Biochemist: The target is 5-hydroxyisourate hydrolase: MSTLSTHILDISTGRPAQGVKIALEREGALVARGVTDDNGRIGELGAGTLAPGRYRLCAEIGEWFAASGRETLYLSAQIDFVIREAAGEHYHLPFLISPGGWSTYRGS

The starting antibody Fv has heavy (HC) and light (LC) chains, each numbered sequentially: VH: QVQLQESGPGLVKPSQTLSLTCSFSGFSLSTSGNAVGWIRQPSGKGLEWLAHIPDNGLTFYNPSLKSRLTISKDTSKNQVSLKITSVTAADTAVYFCAHTVVAKYYFDYWGQGTLVTVSS VL: DIQMTQSTSSLSASVGDRVTITCRASQSKFSWVNWYQQKPGKAVKLLIYYDDKLQSGVPSRFSGSGSGTDYTLTISSLQQEDFATYFCQQSSDPLFTFGQGTKLEIK

Modelled complex:
Amino acid sequence: MSTLSTHILDISTGRPAQGVKIALEREGALVARGVTDDNGRIGELGAGTLAPGRYRLCAEIGEWFAASGRETLYLSAQIDFVIREAAGEHYHLPFLISPGGWSTYRGS
Amino acid sequence: QVQLQESGPGLVKPSQTLSLTCSFSGFSLSTSGNAVGWIRQPSGKGLEWLAHIPDNGLTFYNPSLKSRLTISKDTSKNQVSLKITSVTAADTAVYFCAHTVVAKYYFDYWGQGTLVTVSS
Amino acid sequence: DIQMTQSTSSLSASVGDRVTITCRASQSKFSWVNWYQQKPGKAVKLLIYYDDKLQSGVPSRFSGSGSGTDYTLTISSLQQEDFATYFCQQSSDPLFTFGQGTKLEIK
Repeated sequence: MSTLSTHILDISTGRPAQGVKIALEREGALVARGVTDDNGRIGELGAGTLAPGRYRLCAEIGEWFAASGRETLYLSAQIDFVIREAAGEHYHLPFLISPGGWSTYRGS
Repeated sequence: QVQLQESGPGLVKPSQTLSLTCSFSGFSLSTSGNAVGWIRQPSGKGLEWLAHIPDNGLTFYNPSLKSRLTISKDTSKNQVSLKITSVTAADTAVYFCAHTVVAKYYFDYWGQGTLVTVSS
Repeated sequence: DIQMTQSTSSLSASVGDRVTITCRASQSKFSWVNWYQQKPGKAVKLLIYYDDKLQSGVPSRFSGSGSGTDYTLTISSLQQEDFATYFCQQSSDPLFTFGQGTKLEIK
């Protein structure tokens, strides 16, 4: 069974994004959710280990930018990924966000 | 220590404007995403969010009441004001102000409330 | 459209009882449930935020749980000071919506 963390950095300010709503889905069903802490982090998403399968990690960044009066075309940022074999891996999937764009990478 | 205190007129006649003031200490509306909101409770009923105003001065209103509400802040006095126009008996309630932080989605510190009665 | 329903308006219990207060929320994956305590003559107090996180200074006998549309506040062993009215609240910024409240009374 695997584990997942995320970190959201607002690259337009250089600061962590506190208060971003996060949802994790497996095969279209909600399996975990959280809100980023004061450091922009969720250290372990969900209460347990994650089974192999197809996942979607969703961040509600549009609402987050709107709360500070910043316009964006983006409603959410979504990462579709796979967890293979129950070998006990940890996945770190951060978001780098700005009003004009966002990106992700597989971190550690 | 965060503290909030409501003040208001006690009694208001129908069709007039209700004005409320929240005085607070232990935080500032100039930085850090702090916000003050207004919530009311009619006698024997539940809580209804009315409005809030964060440090950046954006205003947020309950859509069902938006046309009658005006929220404002005076950062130098540590005060937030709420006006409700054209009041009726349905506006009779205890009015609370409360602290939140932008993007935290909950009210962590509340005042004790002030009763406002709308009556002729 | 977010709506919160606390179907039980009043609940009677004895000191030492395990008490469960329920709240039905509109379905949303990005909307969390918070719980508040209100006692006469006192400021409203936040108990639980983000479904199940305990606010600082709140006794550990309080817990929250739930998912989808159904949420609960549990008091594991009721104390004399816990007789109060309890509200659930759901937000999707900027909207904050409260349930009608459940009054917990001494049996």

Structural biologist: Every structure and binding effect here is a computer prediction, not a measurement.

Biochemist: What does LC F30S, in CDR-L1, do?

Structural biologist: Predicted affinity falls steeply. LC F30 lies against target K21, I22, A23 and E60, and its backbone hydrogen-bonds to K21. With serine, no reliable binding pose emerges. A small polar side chain probably cannot cover the surface that the ring does.

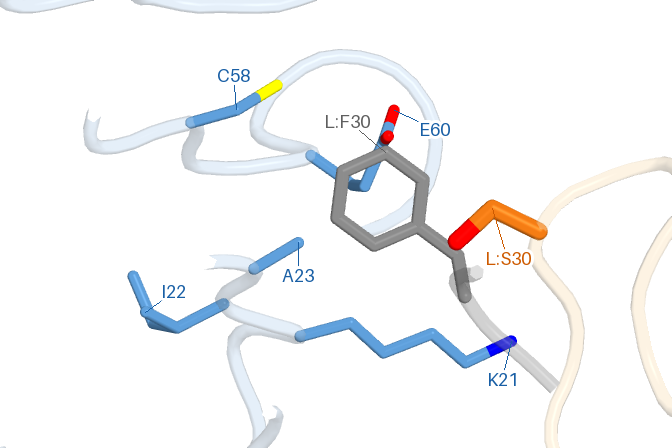
LC F30S beside target K21, I22, A23 and E60, with the old side chain gray, the new one orange and target residues blue. The close-ups each come from a single predicted structure, whose polar contacts are dashed; some don't hold up in repeat predictions, and the text doesn't count them.

Biochemist: What about LC F30L together with LC Y50R, in CDR-L2?

Structural biologist: That candidate is far inferior by the score, and its placement is uncertain. Leucine keeps LC position 30 hydrophobic but lacks the flat ring, while arginine puts a charge where LC Y50 touched target V35. Either mutation could be responsible.

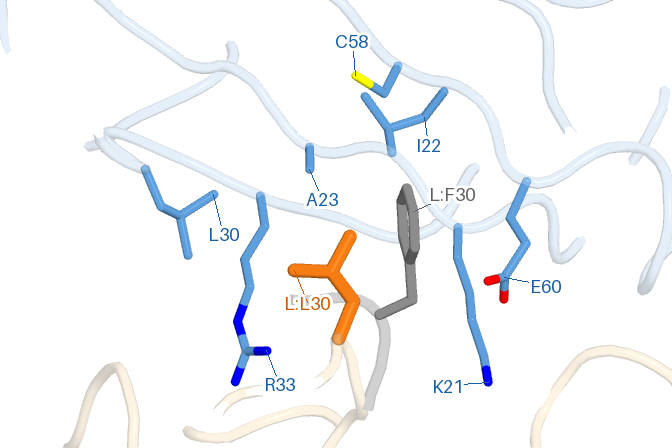
LC F30L, overlaid on the baseline pose, near target K21, I22, A23 and E60.

Biochemist: And LC Y50F with LC S91Y, in CDR-L3?

Structural biologist: The pair is predicted to diminish binding greatly, leaving no dependable pose. Phenylalanine retains the ring that met target V35, dropping only the hydroxyl. Tyrosine adds bulk where the LC S91 backbone hydrogen-bonded to target K21. Crowding there is plausible, but the two effects cannot be separated.

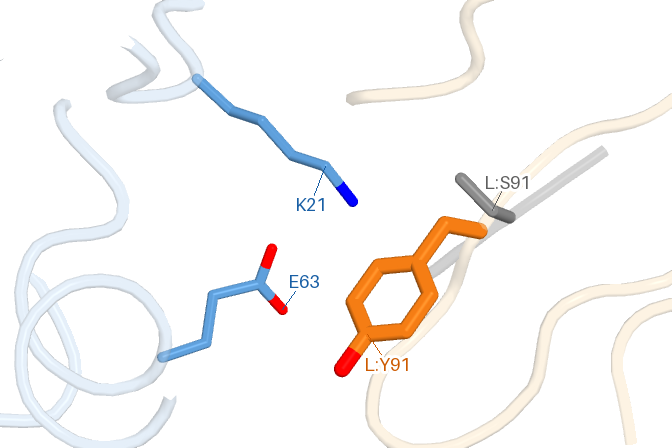
LC S91Y with target K21 and E63.

Biochemist: How does HC A103E, in CDR-H3, fare?

Structural biologist: It is much inferior by the score. HC A103 sits against target G19, whereas the glutamate candidate has no clear position on the target. The spot may be too tight for a longer, charged side chain.

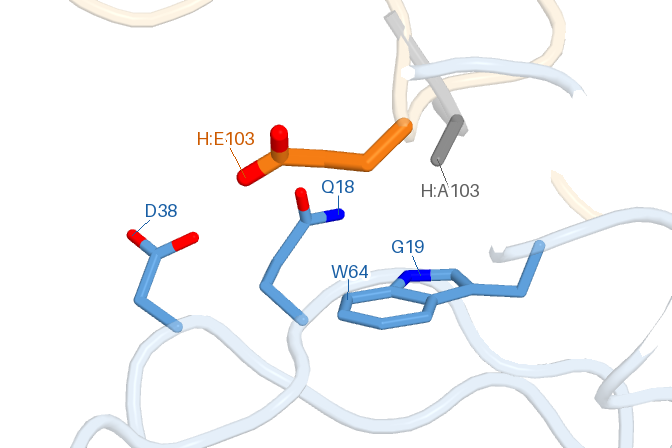
HC A103E, overlaid on the baseline pose, near target Q18, G19 and D38.

Biochemist: And next door, HC K104L?

Structural biologist: Predicted affinity falls sharply. HC K104 rests on target Q18 and forms a salt bridge with target D38, both in loops. Leucine cannot pair with an acid, which may explain the loss, though its own contacts are uncertain.

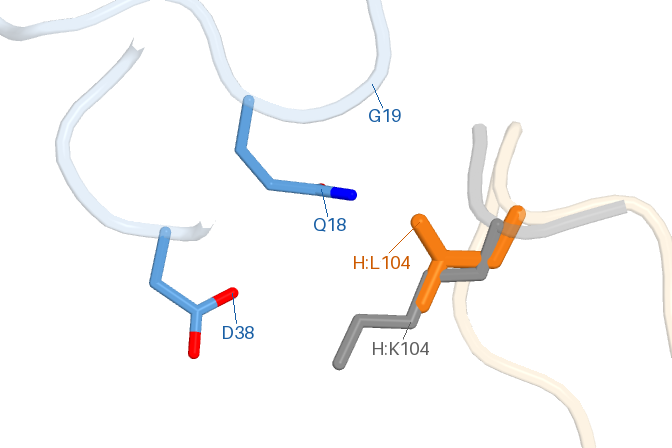
HC K104L, overlaid on the baseline pose, near target Q18, G19 and D38.

Biochemist: Back in CDR-L1, what happens with LC S31Y?

Structural biologist: It is predicted to diminish binding severely. The LC S31 backbone hydrogen-bonds to target R33, and with tyrosine the complex cannot be modelled reliably. Tyrosine has the same backbone groups, so I suspect its bulk keeps the loop from settling against that strand.

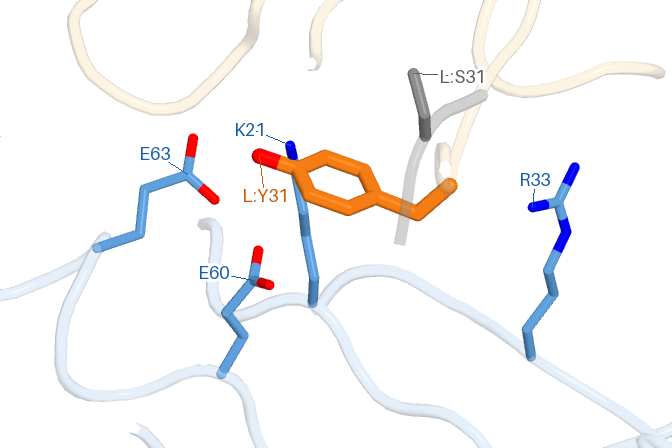
LC S31Y, overlaid on the baseline pose, near target K21, R33, E60 and E63.

Biochemist: What about LC F30I alone?

Structural biologist: By the score it is far inferior, and no trustworthy pose replaces the ring's contacts with target K21, I22, A23 and E60. Isoleucine is hydrophobic but branched near the backbone. Taken with serine, this suggests that the ring's size and shape matter.

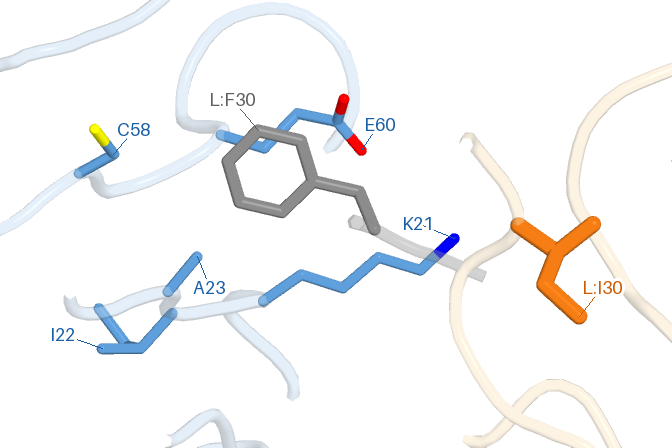
LC F30I, overlaid on the baseline pose, near target K21, I22, A23 and E60.

Biochemist: And LC S28Q, in the same loop?

Structural biologist: Predicted affinity falls, so the starting design remains the baseline. LC S28 hydrogen-bonds to target R33 through its backbone, as glutamine could in principle. With the new pose uncertain, the contacts don't explain the decline.

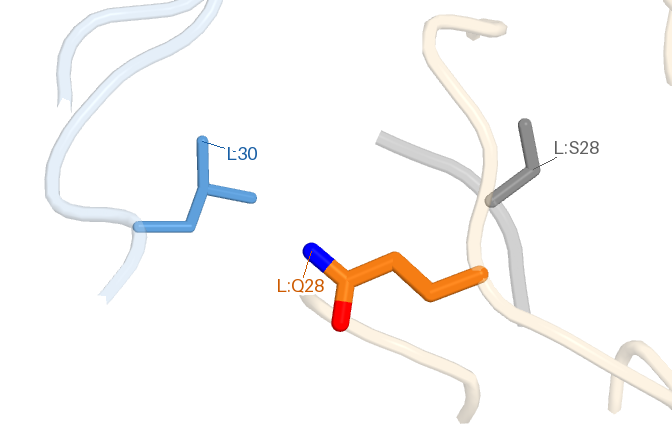
LC S28Q with target L30.

Biochemist: What does LC P94G do in CDR-L3?

Structural biologist: Predicted affinity rises sharply, and this candidate becomes the baseline. The proline had no stable target contact, and glycine only grazes target E63. Elsewhere, HC Y105 gains packing against target G19. Replacing rigid proline with flexible glycine may let the neighboring loops seat better.

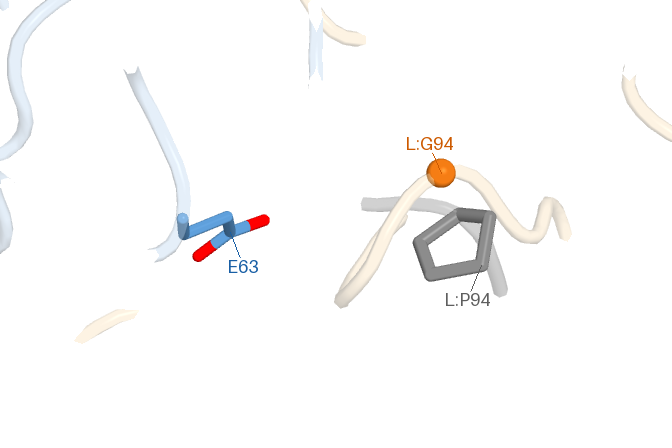
LC P94G with target E63.

Biochemist: On that baseline, how does LC K29I in CDR-L1 fare?

Structural biologist: It is far inferior by the score. LC K29 lies against target A23, forms a salt bridge with target E25 and makes a backbone hydrogen bond to target R33. The isoleucine candidate finds no convincing pose, probably because it lacks lysine's reach and charge.

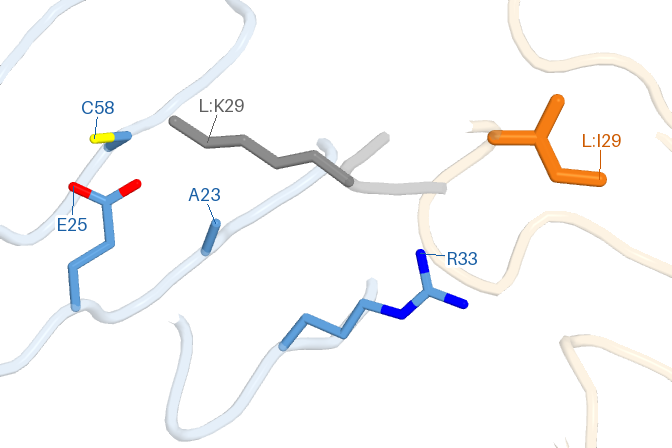
LC K29I, overlaid on the baseline pose, near target A23, E25 and R33.

Biochemist: What about HC L58V, in CDR-H2?

Structural biologist: It is predicted to boost binding and joins the baseline. Leucine only brushed target A66, A67, S68 and G69, where a helix gives way to a loop. Valine settles against target G69, and HC F60 gains contact with target A66. The shorter side chain seems to allow a closer fit.

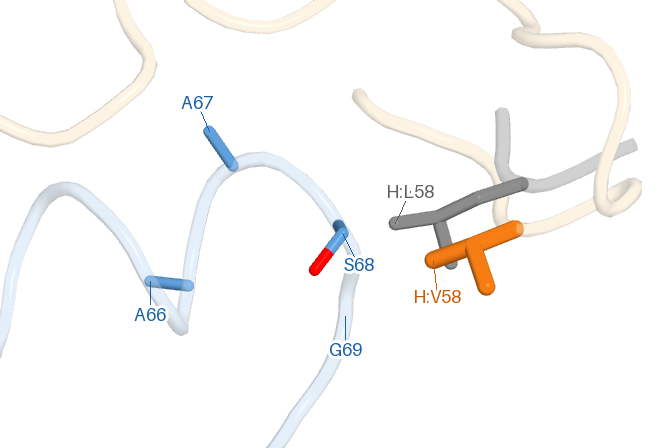
HC L58V with target A66, A67, S68 and G69.

Biochemist: And HC P54N in CDR-H2, combined with LC S92K in CDR-L3?

Structural biologist: That candidate is superior by the score, so both mutations carry forward. HC P54 had no consistent contact, whereas asparagine, with its polar amide, hydrogen-bonds to the backbone of target A67. LC position 92 only skims target K21 and E63 before and after, and HC F60 loses its packing against target A66. The new hydrogen bond may help, but neither mutation is assessed alone.

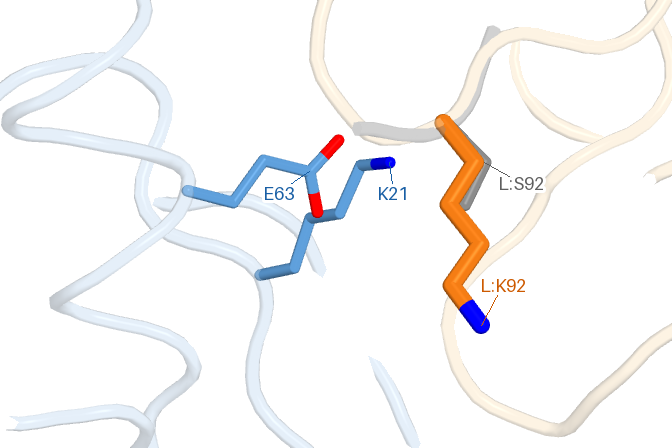
LC S92K with target K21 and E63.

Biochemist: Returning to CDR-H3, what does HC K104Y do?

Structural biologist: Predicted affinity falls. Tyrosine keeps the contact with target Q18, but the salt bridge to target D38 goes, as does the backbone hydrogen bond from HC A103 to target Q18. Leucine and tyrosine both lose ground here, which suggests that packing cannot replace the positive charge.

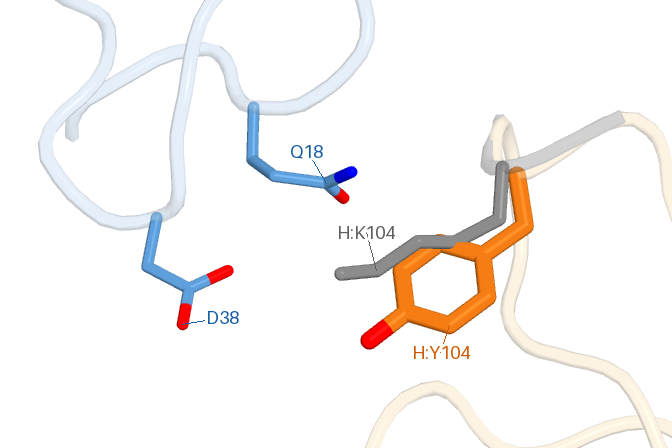
HC K104Y with target Q18 and D38.

Biochemist: How about LC F30P with LC S91N?

Structural biologist: Together they are predicted to diminish binding. LC N91 preserves the backbone hydrogen bond to target K21. Proline hardly reaches that lysine, giving up the phenylalanine's packing and backbone hydrogen bond, while LC K29 loses its hold on target A23 and E25. That points to a disturbed CDR-L1, although asparagine may contribute too.

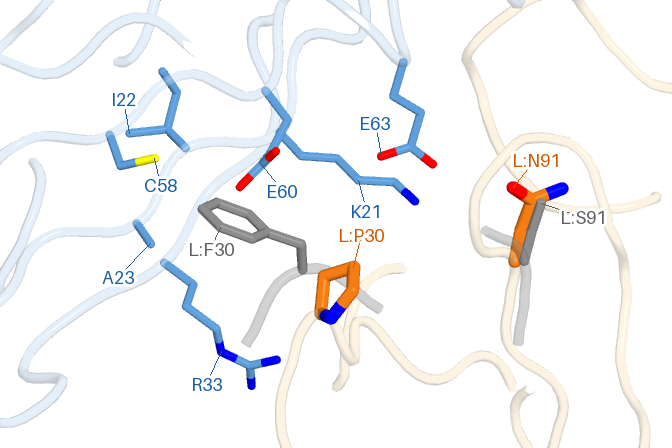
LC F30P and LC S91N with target K21, I22, A23, E60 and E63.

Biochemist: What happens with HC Y105D, in CDR-H3?

Structural biologist: It is far inferior by the score. Tyrosine lay against target G19 and K21 and hydrogen-bonded to the G19 backbone. Aspartate makes a salt bridge with target K21 but sits near the like charge of target E63. Hydrogen bonds appear from HC N56 to target A67 and from LC G94 to target E63. However, HC V58 and V102 lose their packing against target G69 and S68, respectively, and HC A103 loses its bond to target Q18. Lost packing and repulsion apparently outweigh the new polar contacts.

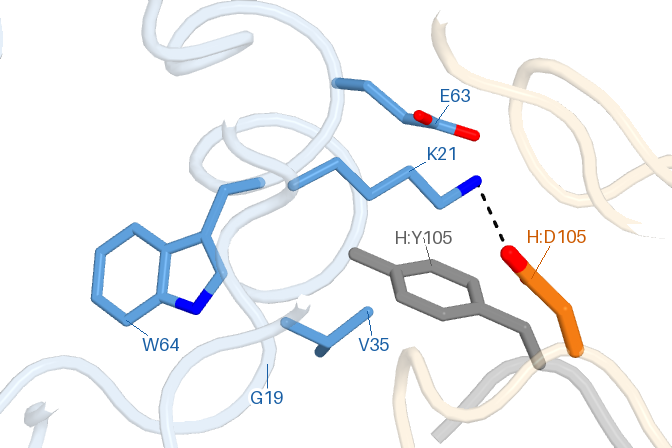
HC Y105D with target G19, K21 and E63.

Biochemist: And HC V58I, in CDR-H2?

Structural biologist: Predicted affinity is essentially unchanged, so valine stays. Both side chains rest against target G69. Unlike leucine, both branch at the beta carbon, so shape may matter more here than overall size.

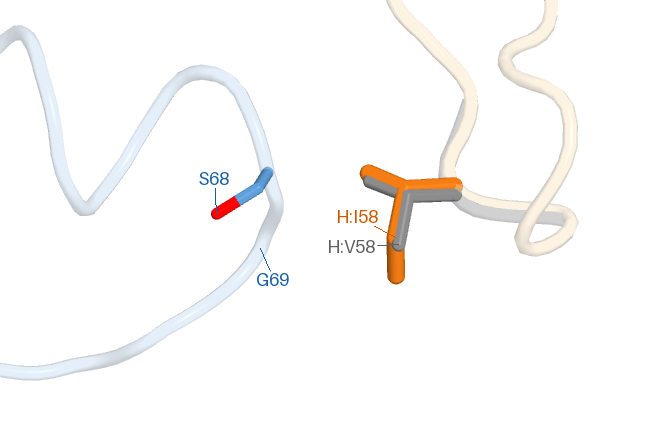
HC V58I with target S68 and G69.

Biochemist: Which candidate ranks highest overall?

Structural biologist: The one carrying HC P54N, HC L58V, LC S92K and LC P94G. It is far superior to the start by the score, and its interface is predicted with confidence. Its sequence is: VH: QVQLQESGPGLVKPSQTLSLTCSFSGFSLSTSGNAVGWIRQPSGKGLEWLAHINDNGVTFYNPSLKSRLTISKDTSKNQVSLKITSVTAADTAVYFCAHTVVAKYYFDYWGQGTLVTVSS VL: DIQMTQSTSSLSASVGDRVTITCRASQSKFSWVNWYQQKPGKAVKLLIYYDDKLQSGVPSRFSGSGSGTDYTLTISSLQQEDFATYFCQQSKDGLFTFGQGTKLEIK

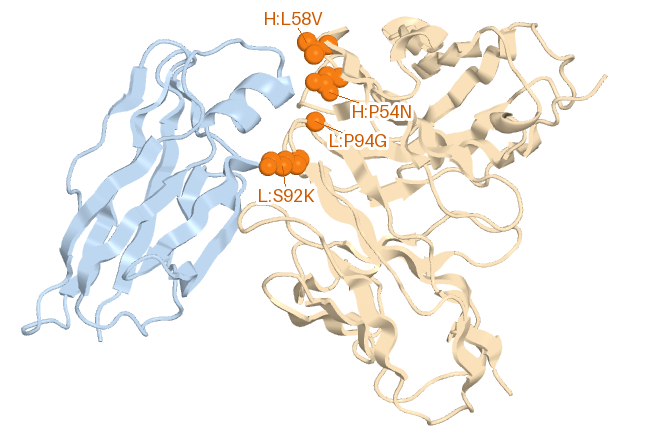
The whole final complex, with the target pale blue, the binder pale orange and side chains that differ from the start as orange spheres.

Biochemist: So what does this target want from a binder?

Structural biologist: Along the target's strands, the predictions favor aromatic side chains: LC F30 over target K21 through A23, LC W32 over target K21 and R33 through V35, LC Y50 on target V35, and HC Y105 on target G19 and K21. Around these, they favor complementary charges, pairing LC K29 with target E25, HC K104 with target D38, and LC D51 with target R33. The case for LC W32 and D51 rests on contacts alone, and LC Y50 changes only alongside other mutations.

Small residues are preferred at HC 103 and LC 31, serine over glutamine at LC 28, and glycine over proline at LC 94. Near the end of the target helix, the predictions favor valine or isoleucine at HC 58, and possibly a hydrogen-bonding side chain at HC 54. They argue against removing the rings at LC 30 and HC 105, neutralizing either salt-bridging lysine, or trading broad packing for a salt bridge beside a like charge.